# Editing a nanobody against a bacterial BrnT family toxin

This site on a bacterial BrnT family toxin posed a problem of mixed chemistry. A binder had to cover the greasy side chains of Leu34, Phe36 and Tyr82 while accommodating an exposed strand backbone and the acidic Asp40 and Glu83. All structures and binding outcomes here came from computation, and none was measured.

Target sequence: MEFEWDKKKAKINEKKHRVSFHEAGTVFGDPLALTFNDPDNSINEFRLITFGLSRLGKKLIVSHTMRGEKTRIISARLMTKYEVKIYEEN

Starting nanobody: QVQLQESGGGLVQAGGSLRLTCALSERTRGSIYLGWFRQPPGKEREFVASLNLIGGSTHYTDSVKGRFTISRDNAENTLYLQMNSLKTEDTAVYYCAAEKPRRPGGPEAYYYWGQGTQVTVSS

Predicted structure:
């Protein structure tokens, strides 16, 4: 799986959420990852939300879209307690 | 086994109110996109309202805006549709739905559906 992102957004996201987009990409290697449609944020593009465990063991929620064959990472953060329940109970 | 169970339908006069209830199963506890749809007599099922549990945003079809409210009770794992100022055109079978997430190598996303509850609005 190939990734891309806006470098400025990645820096802002890492400062705000303490999660690099490089680490966020590792979530897509989680065999237990869950992906939902995100129609609320799908205005000019089809957006998705993925819940997963990063290679560093962090439980992350990653907002992304498809750009050709690449996955474009838009944002990433730690799961809330409620979101952890979604991930663990599925 | 996944079960969505609608209740609260019935016969009501125009201008009246009803509150529909959808009991969510444990399998649907993991859903983040919940909704209500309706099928009027002789017509296809149409969207009514949705609730995104991430952030709490709601959406409504234009014909019900200001009259219907979707909400959820986390403690009881229950989805509601409060319907006020009912009109004869609101007559339909109402269905609740929950989005099933995709897994790697699994099927594409689809919805769990309830059996439906009849709402009849008389003039």
């Amino acid at each position: 799986m190939e990734f891309e992102w806006d470098k400025k957004k990645a820096k802002i996201n890492e400062k705000k959420h303490r999660v690099s987009f490089h680490e966020a990409g590792t979530v897509f290697g989680d065999p237990l990852a869950l992906t939902f449609n995100d129609p609320d944020n799908s205005i000019n593009e089809f957006r998705l939300i993925t819940f997963g465990l990063s290679r560093l063991g962090k439980k992350l929620i990653v907002s992304h879209t498809m750009r050709g064959e690449k996955t474009r990472i838009i944002s990433a953060r730690l799961m809330t307690k409620y979101e952890v329940k979604i991930y663990e109970e599925n | 086994q996944v079960q969505l169970q609608e209740s609260g339908g019935g016969l009501v006069q125009a201008g009246g109110s009803l509150r529909l209830t959808c009991a969510l199963s444990e399998r649907t506890r993991g859903s983040i996109y919940l909704g209500w749809f309706r099928q009027p007599p002789g017509k296809e099922r149409e969207f009514v309202a949705s609730l995104n549990l991430i952030g709490g945003s709601t959406h409504y079809t234009d014909s019900v805006k200001g009259r219907f409210t979707i909400s959820r009770d986390n403690a009881e794992n229950t989805l509601y549709l409060q319907m006020n100022s009912l009109k004869t055109e609101d007559t339909a079978v109402y269905y609740c739905a929950a989005e099933k997430p995709r897994r790697p190598g699994g099927p594409e996303a689809y919805y769990y559906w309830g059996q439906g509850t009849q709402v009849t609005v008389s003039s």

Numbering runs sequentially along each chain, without an antibody scheme. Each variant was compared with the template, meaning the best design up to that point.

## The central strand and the Tyr82 helix

Changing glutamate 99 to aspartate in CDR3 raised computed binding, and the variant became the template. Glutamate had hydrogen bonded to the toxin's Asn37, including its backbone, whereas aspartate packed against the toxin's Phe36. The shorter acid may have fitted better, although the contacts alone did not explain the gain.

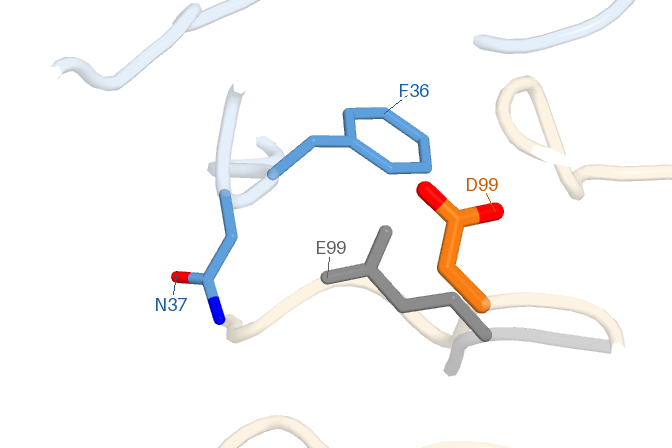
Glutamate 99 to aspartate near toxin Phe36 and Asn37, with the old side chain gray, the new one orange and target residues blue. Throughout, dashed lines are the polar contacts of just the one model drawn; the text goes by what most predictions agree on, which may be fewer bonds.

Leucine 53 to isoleucine, in CDR2, was expected to reduce affinity sharply. Leucine had rested against the toxin's Tyr82, but the variant could not be placed reliably. Branching nearer the backbone may have spoiled that fit.

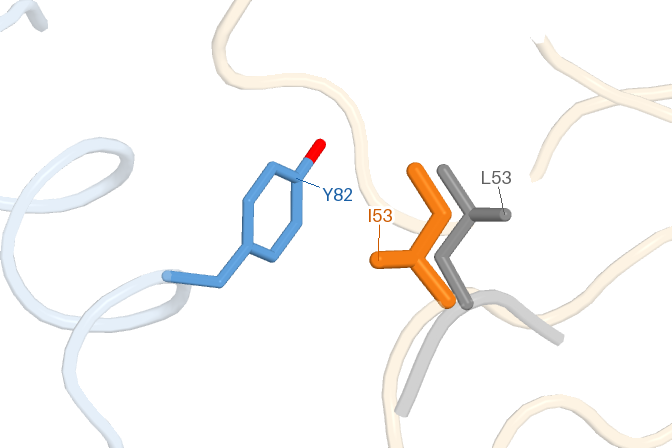
Leucine 53 to isoleucine beside toxin Tyr82.

Tyrosine 33 to phenylalanine, in CDR1, was superior by the score and was carried forward. Both rings lay against the toxin's Pro39. With the hydroxyl gone, binder Ile32 and Asn52 also reached that proline, and Asn52 packed against toxin Asp40, suggesting closer seating around a nonpolar spot.

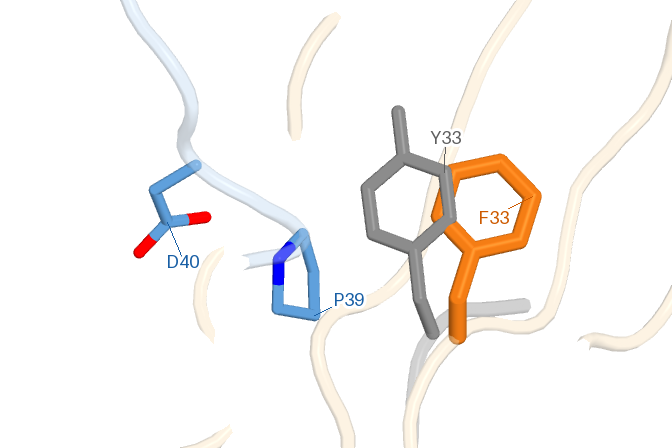
Tyrosine 33 to phenylalanine near toxin Pro39 and Asp40.

With isoleucine 54 to leucine, in CDR2, computed binding went down. Leucine kept the toxin's Tyr82 and Glu83 and added Phe51, while binder Phe33 gained toxin Asp38. However, binder Ile32 and Asn52 left toxin Pro39, which perhaps outweighed those additions.

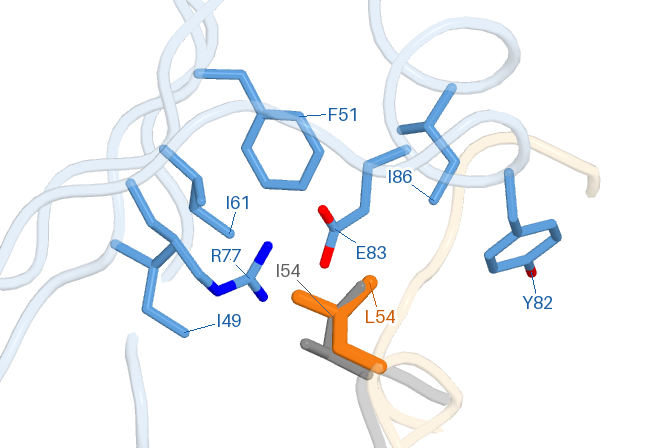
Isoleucine 54 to leucine among toxin Phe51, Tyr82 and Glu83.

## CDR3 and its neighboring loops

Proline 104 to phenylalanine, in CDR3, was far inferior by the score. Proline had packed against the toxin's Pro31 and Ala33, while phenylalanine offered only a backbone hydrogen bond to Ala33. In this template, the larger ring apparently found no steady place to rest.

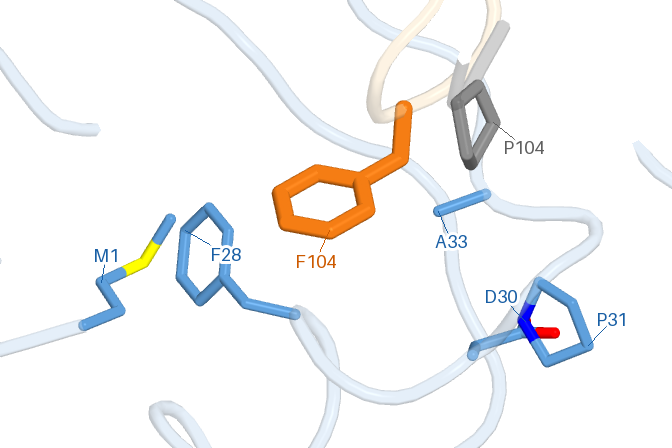
Proline 104 to phenylalanine near toxin Phe28, Pro31 and Ala33.

Combining serine 31 to phenylalanine, histidine 59 to serine and proline 101 to leucine lowered computed binding steeply. Serine 31 had only grazed the toxin, but histidine had hydrogen bonded to its Asp40 and proline had covered its Leu34 and Phe36. No dependable pose emerged, and no single edit could be blamed.

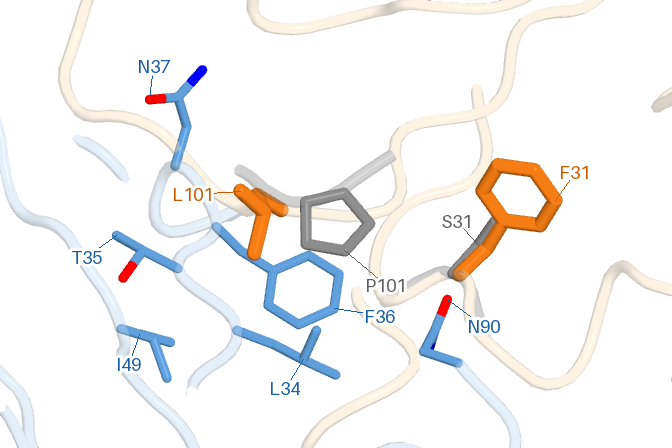
Proline 101 to leucine and serine 31 to phenylalanine, laid onto the earlier pose, with toxin Leu34, Phe36 and Asn90.

Proline 101 to leucine, arginine 103 to lysine and proline 104 to alanine were together expected to reduce affinity greatly. Arginine had touched the toxin's Leu34 and hydrogen bonded to its Asn90 backbone. The variant's placement was uncertain, possibly because removing two prolines loosened CDR3.

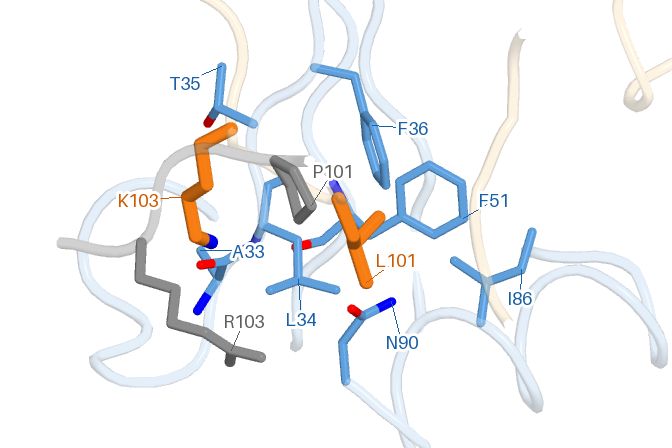
Proline 101 to leucine and arginine 103 to lysine, laid onto the earlier pose, near toxin Leu34, Phe36 and Asn90.

A variant with phenylalanine 33 to asparagine, isoleucine 54 to methionine and histidine 59 to lysine was markedly inferior by the score. The original residues had met the toxin at Pro39, Tyr82, Glu83 and Asp40. With all these disturbed at once, no convincing pose remained to separate the effects.

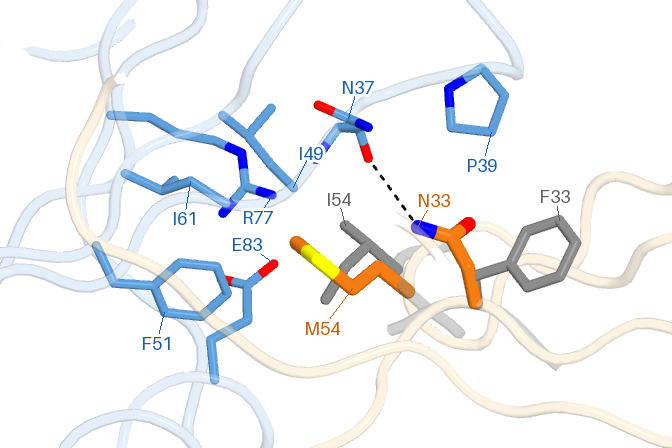
Isoleucine 54 to methionine and phenylalanine 33 to asparagine, with toxin Pro39, Phe51 and Glu83.

Proline 104 to phenylalanine, alanine 109 to glutamine and tyrosine 110 to glutamate together raised computed binding, giving a new template. The ring now packed against the toxin's Met1, Phe28 and His64. Where alanine had scarcely made contact, glutamine hydrogen bonded to the toxin's Asn37 backbone. Position 110 had no lasting contact before or after. Binder Arg102 also gained a hydrogen bond to toxin Asn37, and Arg103 one to the toxin's Leu32 backbone. Since phenylalanine alone had fared poorly, one or both companion edits probably helped reposition the loop.

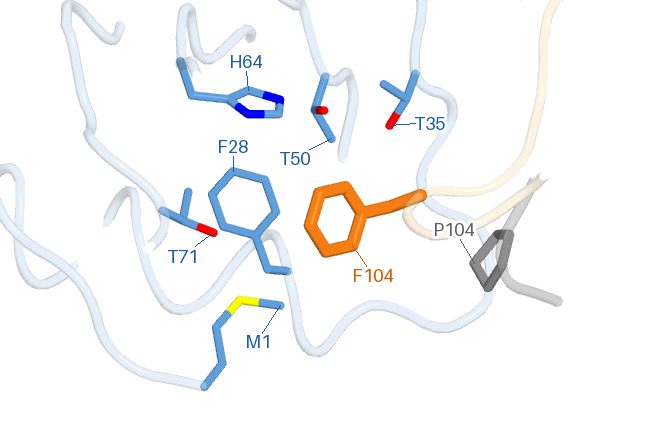
Proline 104 to phenylalanine, with the old binder laid onto the new pose, near toxin Met1, Phe28 and His64.

## Around Phe36 and Phe28

Glycine 30 to lysine, phenylalanine 33 to leucine and aspartate 99 to asparagine jointly sent computed binding far down. Lysine, replacing a glycine that had hardly touched the toxin, hydrogen bonded to the backbone of its Ile86, Tyr87 and Glu89. The other two positions kept their partners. However, binder Arg29 lost its salt bridge to toxin Glu89, and Pro101 and Arg103 lost contacts with toxin Asn90 and Leu32. The new bonds apparently did not compensate.

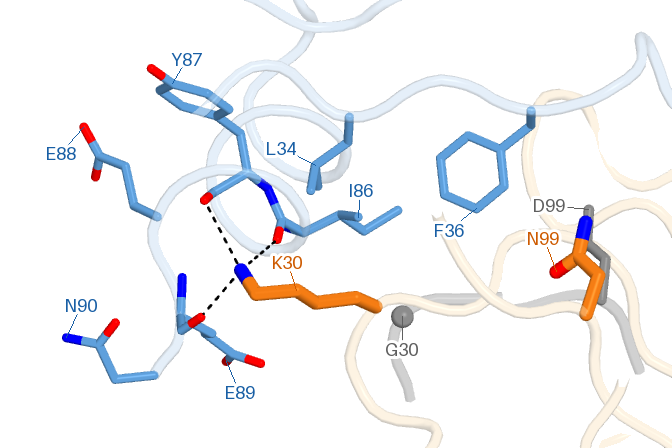
Glycine 30 to lysine and aspartate 99 to asparagine, with toxin Phe36, Ile86, Tyr87 and Glu89.

Aspartate 99 to glutamine was expected to reduce affinity substantially. Like the original glutamate, glutamine bonded to the toxin's Asn37 backbone instead of packing against Phe36. Binder Ile32 traded toxin Pro39 for Phe51 and Ile86, and binder Asn52 lost packing on Pro39 and Asp40. The longer, neutral side chain seemed to unsettle the neighboring loops.

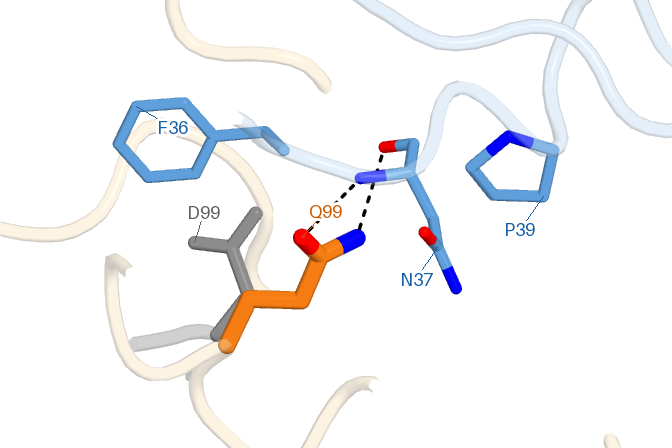
Aspartate 99 to glutamine near toxin Phe36, Asn37 and Pro39.

Phenylalanine 104 to leucine left computed binding about level, so the template stayed. Leucine kept the toxin's Phe28 but lost Met1 and His64, suggesting that hydrophobic contact with Phe28 sufficed in this loop arrangement.

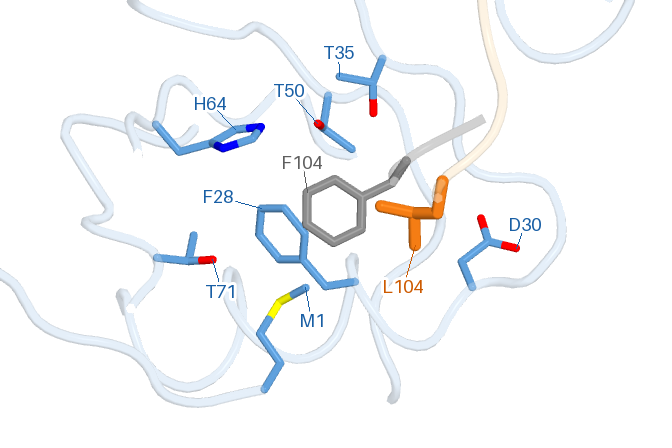
Phenylalanine 104 to leucine near toxin Met1, Phe28 and His64.

Aspartate 99 to serine proved far inferior by the score. Serine only brushed the toxin's Phe36 and Asn37. Binder Ile32 and Asn52 again left toxin Pro39, and the Arg29 salt bridge disappeared. Smallness was apparently not enough, and aspartate's length and charge may both have mattered, although it formed no salt bridge with the toxin.

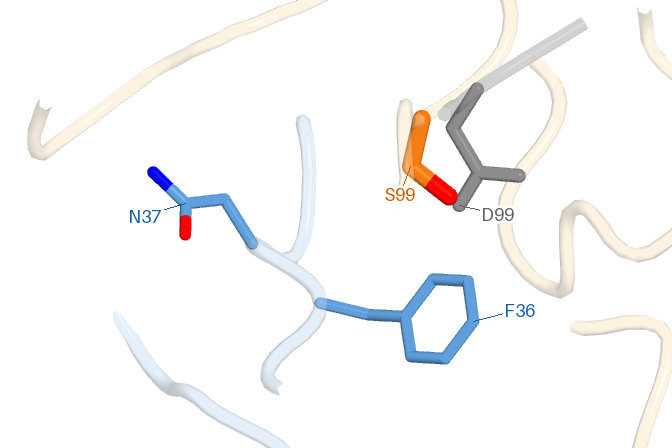
Aspartate 99 to serine beside toxin Phe36 and Asn37.

## CDR3 along Thr35 and Asn37

Lysine 100 to arginine was expected to leave affinity essentially unchanged and was not kept. Both basic residues merely skimmed the toxin's Phe36, so the exchange probably had little to act on.

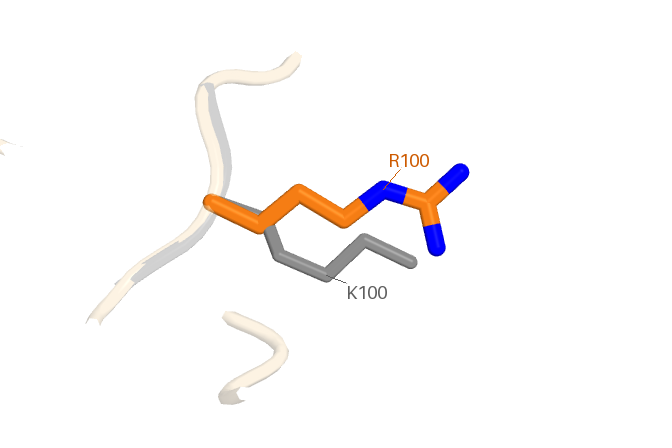
Lysine 100 to arginine, with no target residue close enough to draw.

With proline 101 to leucine, arginine 102 to lysine and glutamine 109 to glutamate, computed binding fell heavily. The original trio had gripped the toxin from Leu34 to Asn37, and the variant had no reliable pose. Every variant containing leucine 101 had fared badly, but that edit was never tested alone.

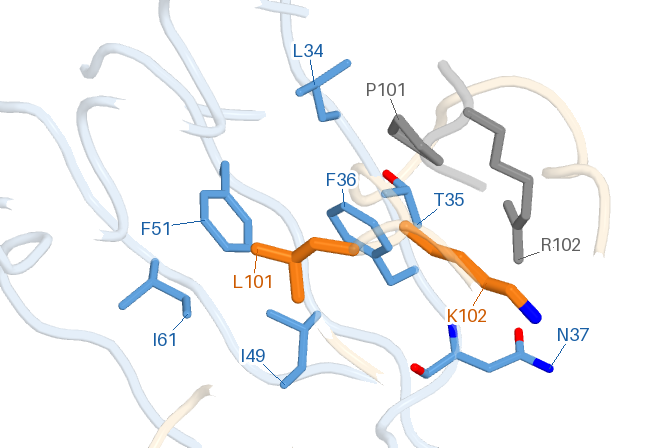
Proline 101 to leucine and arginine 102 to lysine, laid onto the earlier pose, along toxin Leu34, Thr35, Phe36 and Asn37.

Arginine 102 to serine was strongly inferior by the score. The backbone hydrogen bond to the toxin's Thr35 survived, but the packing there and the bond to Asn37 vanished. Binder Arg29, Pro101 and Arg103 also lost contacts, suggesting that the long side chain had helped seat the wider interface.

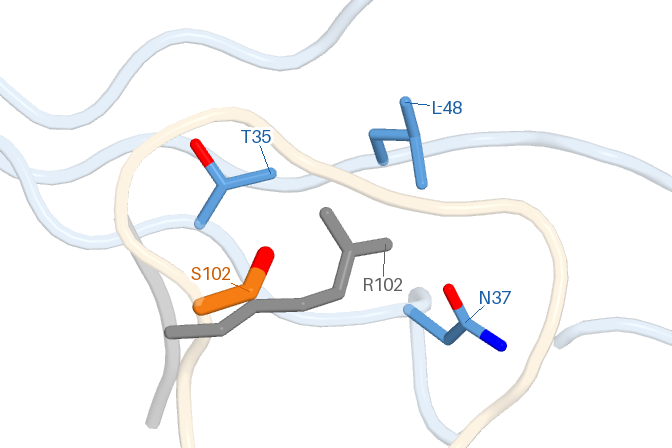
Arginine 102 to serine near toxin Thr35, Asn37 and Leu48.

## The whole interface

The best design combined tyrosine 33 to phenylalanine, glutamate 99 to aspartate, proline 104 to phenylalanine, alanine 109 to glutamine and tyrosine 110 to glutamate. It had a confidently modelled interface and was far superior to the start by the score.

Final nanobody: QVQLQESGGGLVQAGGSLRLTCALSERTRGSIFLGWFRQPPGKEREFVASLNLIGGSTHYTDSVKGRFTISRDNAENTLYLQMNSLKTEDTAVYYCAADKPRRFGGPEQEYYWGQGTQVTVSS

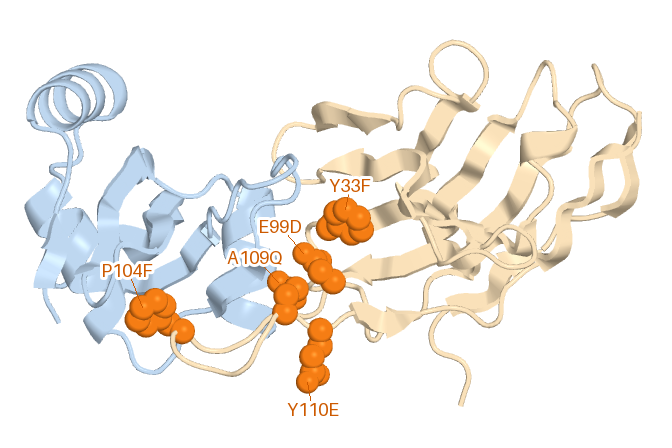
The final complex, with the target pale blue, the binder pale orange and side chains that differ from the start as orange spheres.

The predictions favored a CDR3 that followed the toxin's Leu34 to Asn37 stretch, with a short acid at binder position 99, proline at 101 and arginine at 102. A hydrophobic side chain at 104 suited toxin Phe28 when accompanied by Gln109 and Glu110. Elsewhere, they favored binder Phe33 against toxin Pro39, and Leu53 and Ile54 against toxin Tyr82. The best model also retained hydrogen bonds from binder Asn52 and Ser57 to toxin Asp40, and the salt bridge from binder Arg29 to toxin Glu89.

They argued against neutral replacements at binder position 99, serine at 102, and exchanging leucine and isoleucine at 53 or 54. New contacts generally did not pay when established ones around the toxin's Pro39 or Glu89 were lost.